User: The target is the pEK499-p136 HEPN domain-containing protein from Alistipes.

Target sequence: MGKTININNLSKEEINSFYDFVCDYELNIKNKYGNYNLNDTKLIAFCATNHIALKNKRSKLPYLFWFSTHQDKRTKINDKAHHLMRHIRNAFAHGLIKKEGKNFTFQDYSTIGTQTMGGHIRCDLFWAMLDLLKHTKL

Starting minibinder: HSEEEKELEEEIDEVVEEIDSVILRIREIIEKLSGERKAEMEAKLTALTAFFYYSENTKNLEMLKEALKLLKELEKEAQ

Co-folded model of the target and the binder:
Amino acid sequence: MGKTININNLSKEEINSFYDFVCDYELNIKNKYGNYNLNDTKLIAFCATNHIALKNKRSKLPYLFWFSTHQDKRTKINDKAHHLMRHIRNAFAHGLIKKEGKNFTFQDYSTIGTQTMGGHIRCDLFWAMLDLLKHTKL
Amino acid sequence: HSEEEKELEEEIDEVVEEIDSVILRIREIIEKLSGERKAEMEAKLTALTAFFYYSENTKNLEMLKEALKLLKELEKEAQ
């Protein structure tokens, strides 16, 4: 079976979509804080309806992004929405996004090898969630 | 100031963990329901889950305690 070049099972369209997100991140999101709102009503309702949890720690819940955050030294803002997008960008850039059936799995690690993000979510829900998050832009 | 912040964060984490457990128990109860009652309980759980997520993202301990109270009431109602 000749699948040696698609080890993460991402389609070409999925790779292009992640690449587009990474380009947007690098141009418009990186090093900018306070511009997105995880408490936007539409985003919160979507996540609650679809059982999607966005947390700072590991949890037992089935659709979950758990990820570390930190306060930016200059602005003193700890922007959870920014950090979610940062970890997603890192996961793609490091080849750590995999498709398993209809689900995406995400990982990110610190430079010393400690896992800093894990994610598991249905593919269609991921794109809808990311779109809703990006539309919270102030 | 630092010690007070650490104590608050620990209390928030404890309440959030308890809320997560309550939600999972309610989901198990709802899985055994059918028809209109199941739909009603699912709608109530969704509304309270949205309130919980809002409270968690704002790190508001008093709102989290209220979310926990309401979710425990929903658990009793669903049984």

All structures and changes in binding here are predictions, not measurements. What does the binder mutation Glu9Gln do?

Expert: Glu9, in helix 1, has no consistent contact with the target. The variant comes out far behind the start in the prediction and cannot be placed reliably on the target. The mutation removes a negative charge, but the contacts do not explain so large an effect.

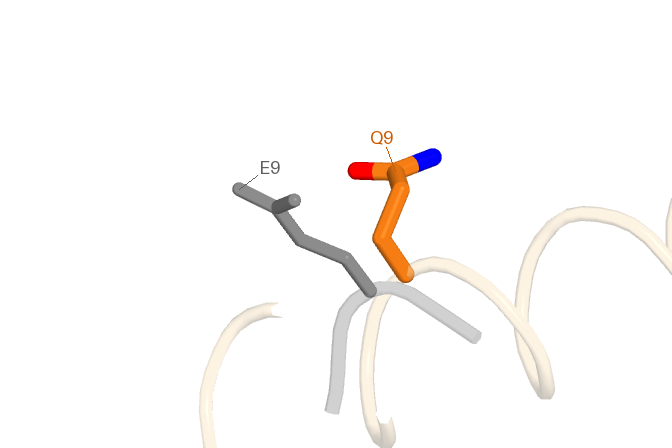
Glu9Gln is shown with the old side chain gray and the new one orange; target residues, otherwise blue, are too distant to appear. Here and below, any dashes link polar atoms that lie close in one sampled model; the text follows the consensus of the predictions, so the two can differ.

User: What about Tyr53Ala, in helix 2?

Expert: Tyr53 rests against the target's Cys47, Ala48, Ile52 and Ala53 and hydrogen-bonds to the Ile52 backbone. Alanine is predicted to diminish binding sharply relative to the start. No dependable binding mode emerges, probably because a methyl group replaces neither the ring's broad surface nor its hydrogen bond.

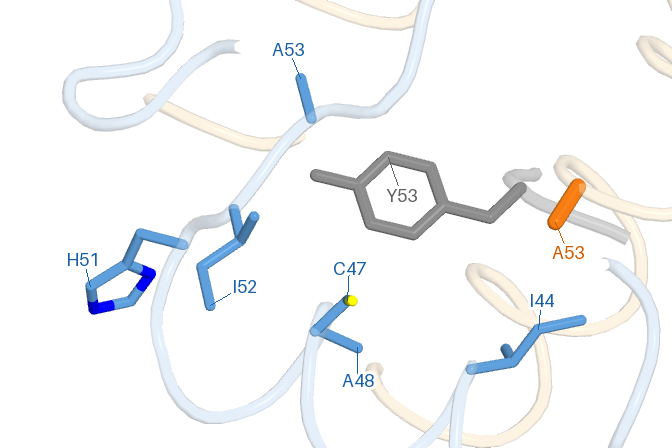
Tyr53Ala is shown with target Ile44, Cys47, Ala48, His51, Ile52 and Ala53.

User: And Thr58Asp?

Expert: Thr58, in helix 2, only grazes target Asn39. This variant comes out ahead in the prediction and becomes the running best. Asp58 touches Asn39 just as lightly. Elsewhere, binder Tyr53 trades target Ala53 for Ile44, binder Glu56 settles against target Lys55, and binder Asn57 loses its hydrogen bond to target Lys80. Added negative charge may suit this lysine-rich site.

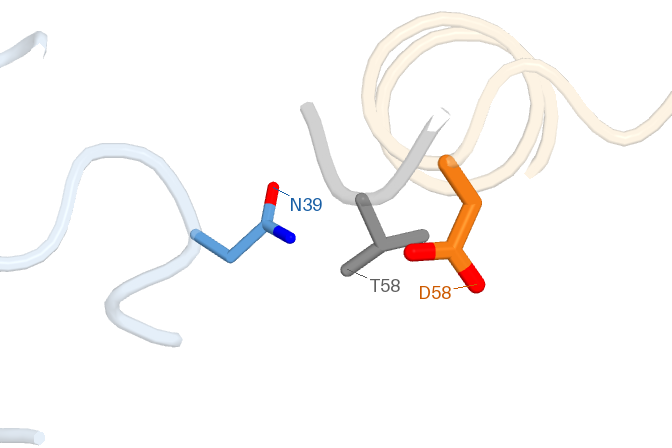
Thr58Asp is shown beside target Asn39.

User: With Asp58 in place, how does Arg27Tyr fare?

Expert: Arg27, in helix 1, lies against target His51. The prediction puts the variant far behind the running best. Tyr27 keeps that contact and also reaches target Pro62, so the contacts give no clear reason for the drop.

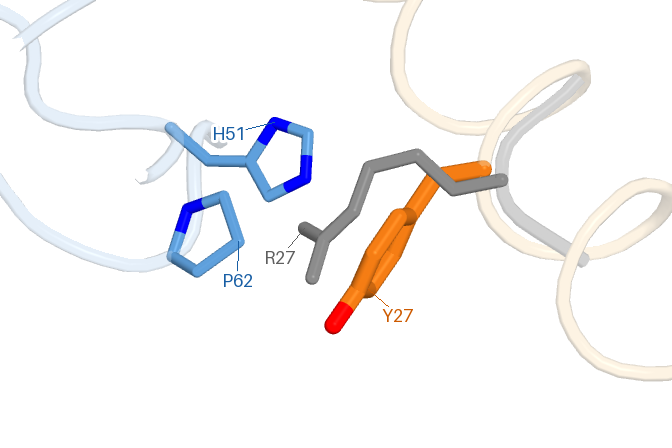
Arg27Tyr appears with target His51 and Pro62.

User: What happens with Asp20Tyr?

Expert: From helix 1, Asp20 forms a salt bridge with target Lys55 and a hydrogen bond with target Ser59. The mutation is predicted to diminish binding greatly, and the binder's placement becomes uncertain. A bulky, neutral ring likely cannot stand in for a small carboxylate between these polar partners.

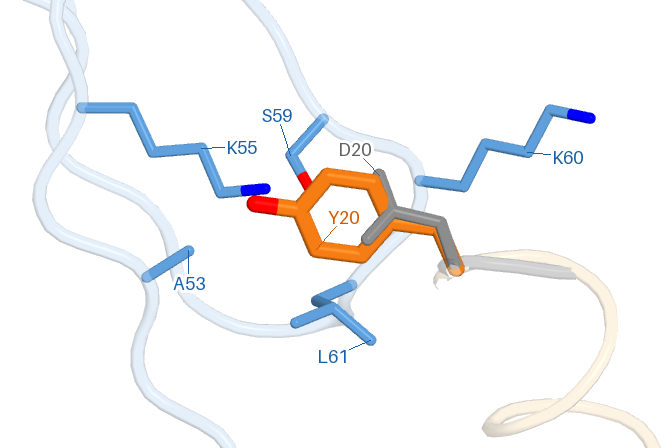
Asp20Tyr is laid onto the earlier design's pose, near target Lys55, Ser59 and Leu61.

User: How about Leu24Phe, a turn along that helix?

Expert: Leu24 nestles against the target's Lys60 and Leu61. Phenylalanine comes out far behind in the prediction. It merely brushes Lys60 and loses Leu61, although binder Asp58 gains a hydrogen bond to target Asn39. Both side chains are hydrophobic, so the flat ring may simply fit less well than branched leucine.

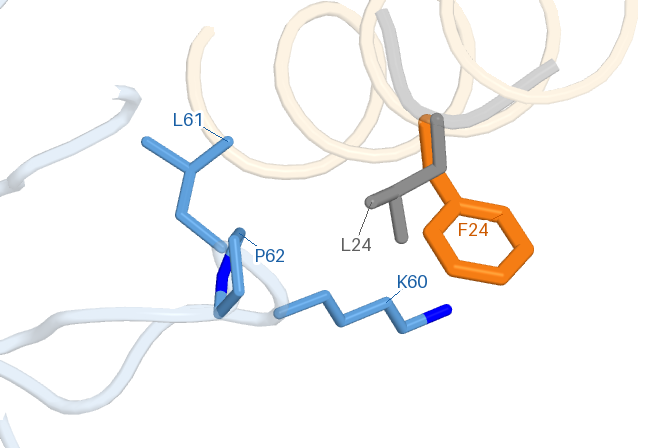
Leu24Phe is shown with target Lys60, Leu61 and Pro62.

User: What does Ala50Asn do?

Expert: Ala50, in helix 2, makes faint contact with target Ile44 and Ala48. Asparagine is predicted to diminish binding substantially. It skims the same residues plus target Ala45. A plausible cost is putting a larger, polar amide beside nonpolar side chains that offer it no hydrogen bond.

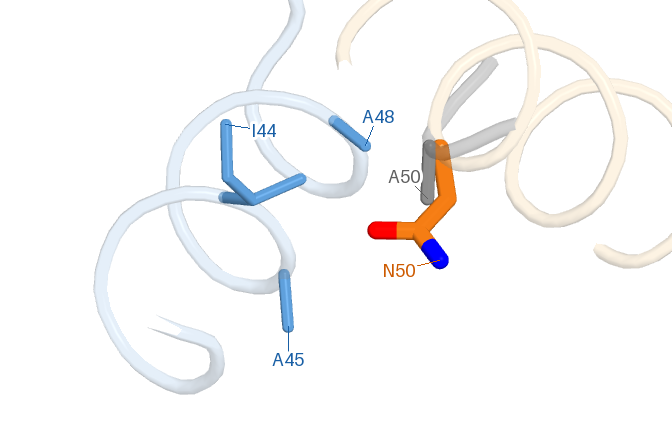
Ala50Asn appears beside target Ile44, Ala45 and Ala48.

User: And Asn57Val?

Expert: Asn57, in helix 2, hydrogen-bonds to target Asn39. In the prediction this variant falls far behind, with no trustworthy bound arrangement. Valine's side chain cannot make that bond, which suggests that a polar group matters here.

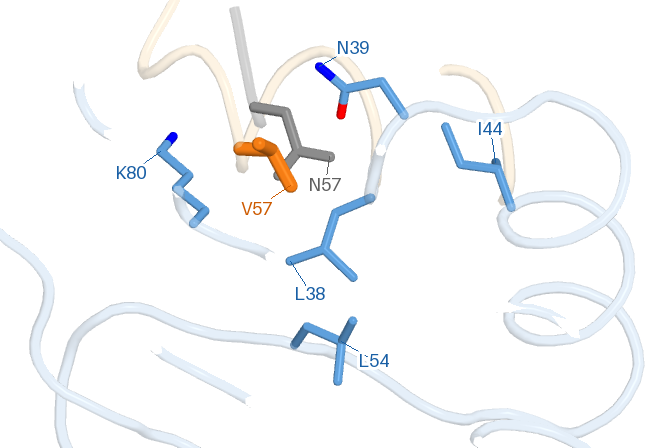
Asn57Val is shown with target Leu38, Asn39, Ile44, Leu54 and Lys80.

User: How does Glu9Asp compare?

Expert: In the running best, Glu9 just reaches target Lys57. The variant comes out about level in the prediction and is not kept. Asp9 has no lasting target contact. Since aspartate is tolerated and glutamine, on the starting design, is not, negative charge may matter more here than a particular contact.

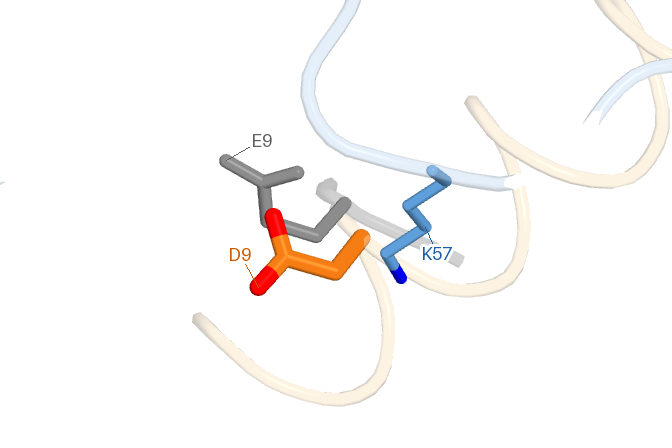
Glu9Asp is shown near target Lys57.

User: What about Leu24Ala?

Expert: Leu24 still sits against target Lys60 and Leu61. Shortening it is predicted to diminish binding severely. Ala24 keeps no stable hold on the target, and the binder shifts position. Together with the phenylalanine result, this suggests that leucine's size and shape help seat helix 1.

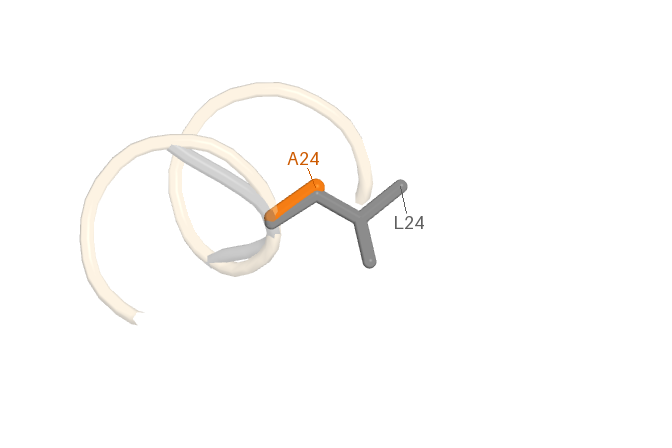
Leu24Ala is shown with the old binder laid onto the new pose and no target residue close enough to draw.

User: What is the effect of Thr46Trp?

Expert: Thr46, in helix 2, fits against target Ala48 and Thr49. Tryptophan lands far behind in the prediction, and no convincing complex forms. Its large indole probably lacks room where the binder and target helices approach each other.

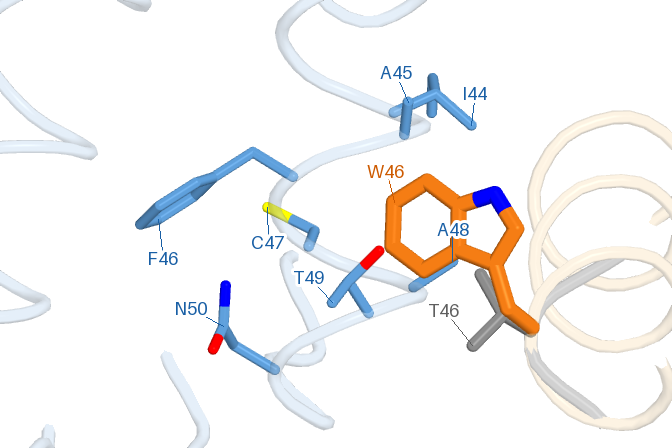
Thr46Trp is laid onto the earlier design's pose, beside the target stretch from Ile44 to Asn50.

User: And Phe52Tyr?

Expert: Phe52, in helix 2, has only a glancing contact with target Lys55. The mutation is predicted to boost binding, so it joins Thr58Asp in the running best. Tyr52 hydrogen-bonds to Lys55, and binder Asp58 gains a hydrogen bond to target Asn39. The added hydroxyl likely helps by giving the lysine's amino group a partner while preserving the ring.

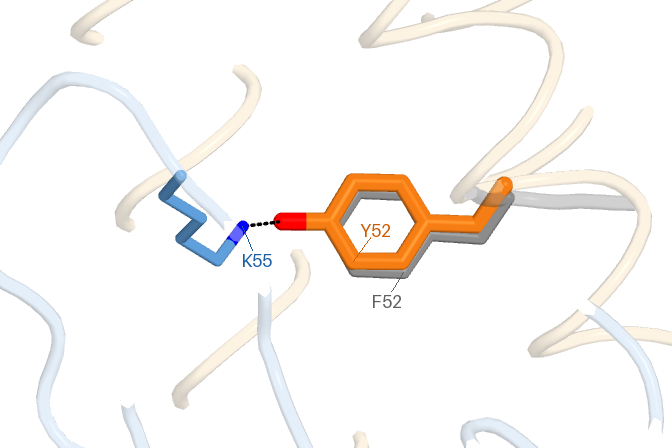
Phe52Tyr appears with target Lys55.

User: What does Arg27Tyr do on the Phe52Tyr/Thr58Asp background?

Expert: Here Arg27 leans on target His51 and Pro62. Predicted binding is essentially unchanged, and arginine stays. Tyr27 lies against His51 and hydrogen-bonds to it, while the Pro62 contact and binder Asp58's bond to target Asn39 disappear. These changes may offset one another. The contrast with the earlier Arg27Tyr variant shows that a mutation's predicted effect can depend on the rest of the binder.

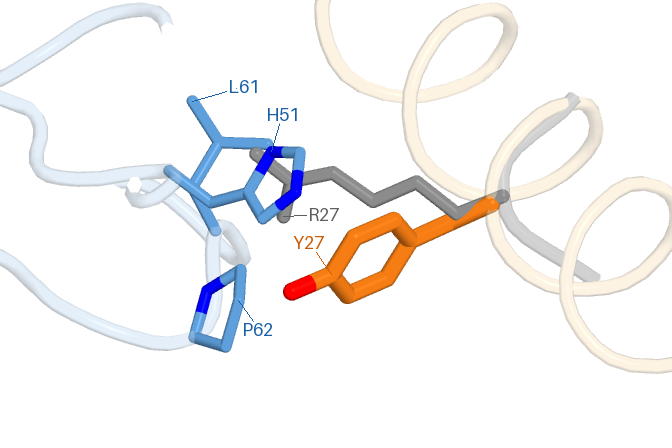
Arg27Tyr is shown with target His51, Leu61 and Pro62.

User: How does Tyr54Val fare?

Expert: Tyr54, in helix 2, contacts target Asn39 and Ile44. Valine comes out ahead in the prediction, making Phe52Tyr/Tyr54Val/Thr58Asp the running best. Val54 keeps both partners, while binder Tyr53 loses touch with Ile44. A compact hydrophobic group may fit this spot more easily, though the contacts alone do not explain the gain.

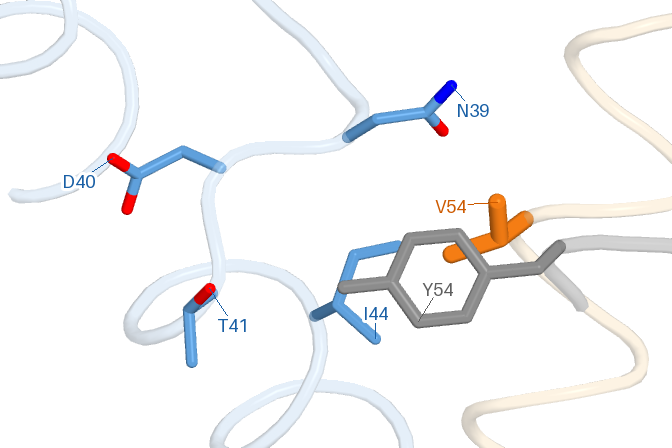
Tyr54Val appears with target Asn39, Asp40, Thr41 and Ile44.

User: What about Thr49Leu in the binder?

Expert: The binder's Thr49, in helix 2, rests on target Ala48. The prediction has the variant roughly even with the running best, so threonine remains. Leu49 keeps Ala48 and reaches target His51, as does binder Leu45. The position seems to have room for a longer side chain, but the extra contact brings no clear benefit.

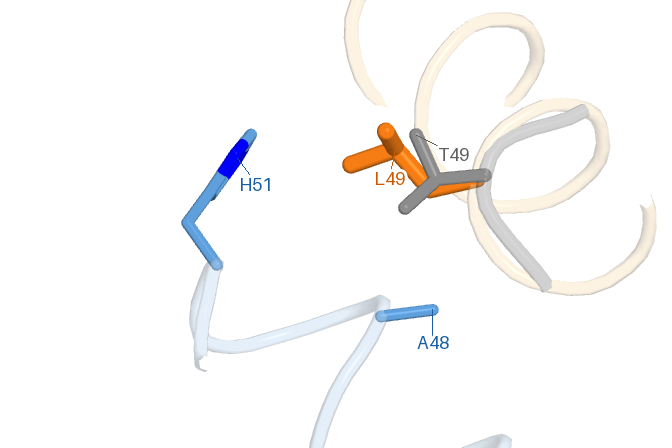
Thr49Leu is shown beside target Ala48 and His51.

User: And Tyr53Gln?

Expert: Tyr53 now covers target Cys47, Ala48, Ile52 and Ala53 and still bonds to the Ile52 backbone. Glutamine is predicted to diminish binding. It preserves the backbone hydrogen bond but loses the ring's packing. Alanine supplies neither and has a larger predicted cost on the starting design, so both features probably contribute.

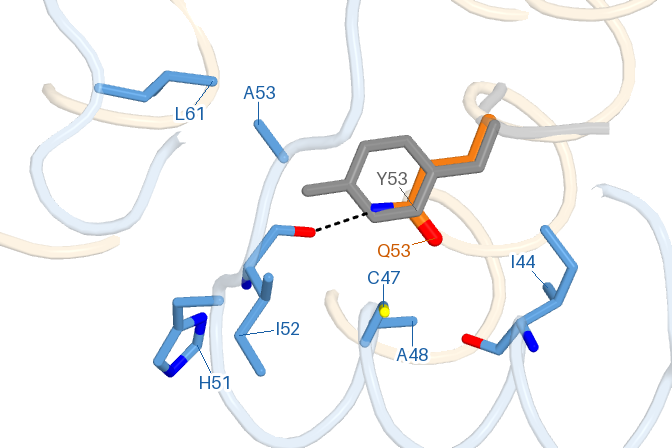
Tyr53Gln is shown among target residues including Cys47, Ala48, Ile52 and Ala53.

User: What happens with Asp20Leu?

Expert: Asp20 has its salt bridge to target Lys55 and hydrogen bond to target Ser59, and it also touches target Leu61. The variant comes out far behind in the prediction, without a well-defined position on the target. Leucine is closer to aspartate in shape than tyrosine is, so the shared problem is likely the loss of charge and hydrogen bonding.

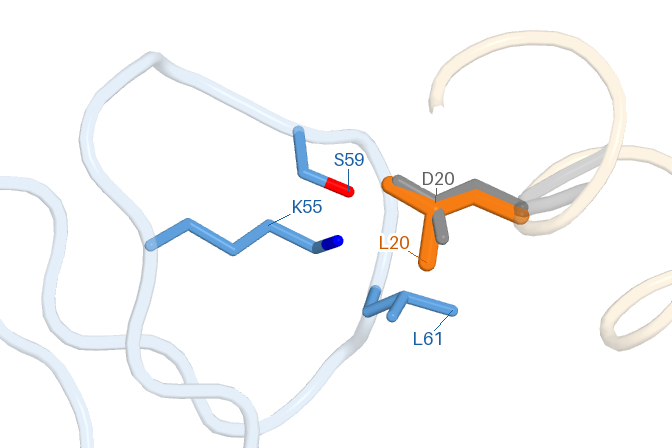
Asp20Leu is laid onto the earlier design's pose, with target Lys55, Ser59 and Leu61.

User: How about Met63Lys?

Expert: Met63 sits in helix 3 and does not consistently meet the target. The mutation leaves predicted binding about the same and is not carried forward. Lys63 finds no regular partner either, presumably because the position lies outside the interface.

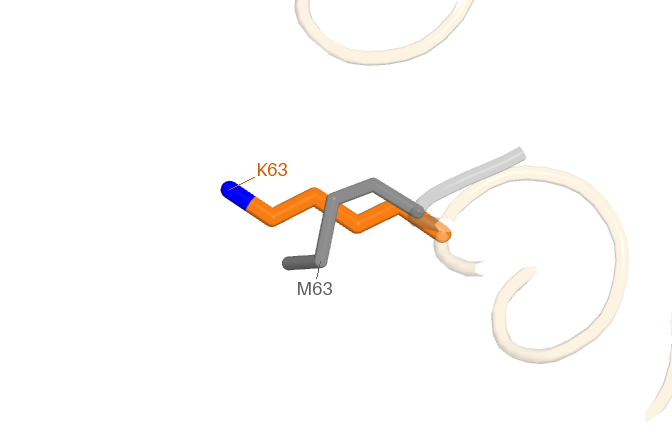
Met63Lys is shown with no target residue near enough to draw.

User: What does Leu24Phe do in the current running best?

Expert: Leu24 again lies against target Lys60 and Leu61. The variant comes out behind in the prediction, so leucine stays. Phe24 makes no persistent contact with the target. The penalty is milder than before, but seeing one on both backgrounds supports the idea that the ring fits poorly here.

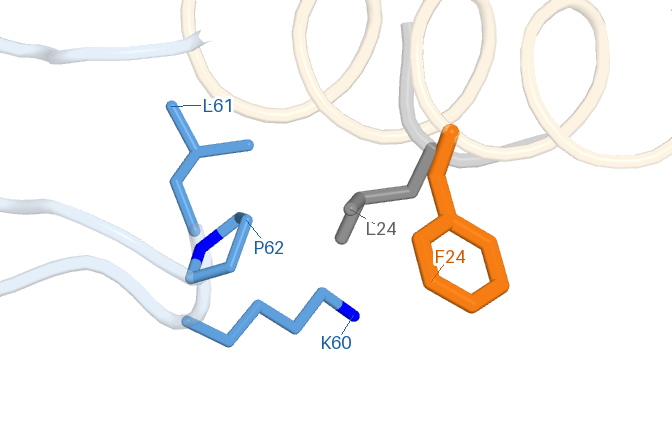
Leu24Phe appears beside target Lys60, Leu61 and Pro62.

User: Which design is best overall?

Expert: Phe52Tyr/Tyr54Val/Thr58Asp, which comes out far ahead of the start in the prediction and has a confidently modelled interface.

Its sequence: HSEEEKELEEEIDEVVEEIDSVILRIREIIEKLSGERKAEMEAKLTALTAFYYVSENDKNLEMLKEALKLLKELEKEAQ

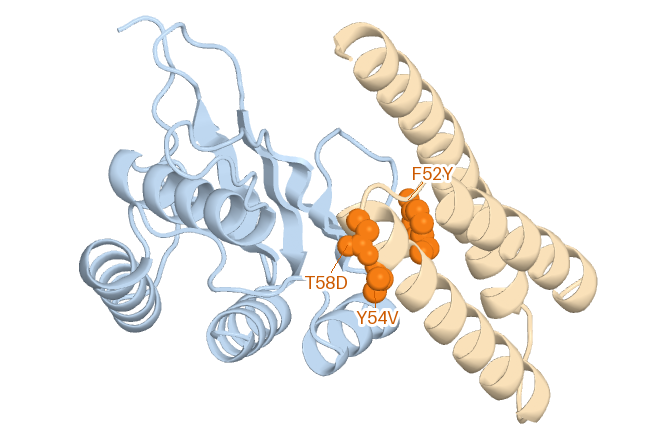
The whole final complex is shown with the target pale blue, the binder pale orange and the side chains changed by Phe52Tyr/Tyr54Val/Thr58Asp as orange spheres.

User: What does this target want from a binder?

Expert: The predictions favor acidic and polar groups facing the target's lysines, alongside closely fitted hydrophobic contacts. On binder helix 1, that means a carboxylate at position 20 for target Lys55 and Ser59, and leucine at 24 for target Lys60 and Leu61. On helix 2, they favor Tyr53, whose ring covers the patch around target Ala48 and which bonds to the target's Ile52 backbone, and Tyr52, whose hydroxyl meets target Lys55. Around target Asn39, the binder does best with compact Val54, polar Asn57 and acidic Asp58. Binder Asp13 and Glu56 form salt bridges to target Lys57 and Lys55, respectively, though no variant tests them.

The predictions argue against tryptophan's bulk at binder position 46, asparagine at 50, alanine or phenylalanine at 24, removing the ring at 53, and hydrophobic replacements at 20 or 57. They also favor keeping position 9 acidic, despite its scant contact. Leucine at 49 and lysine at 63 are tolerated without a predicted gain, while tyrosine at 27 is neutral at best.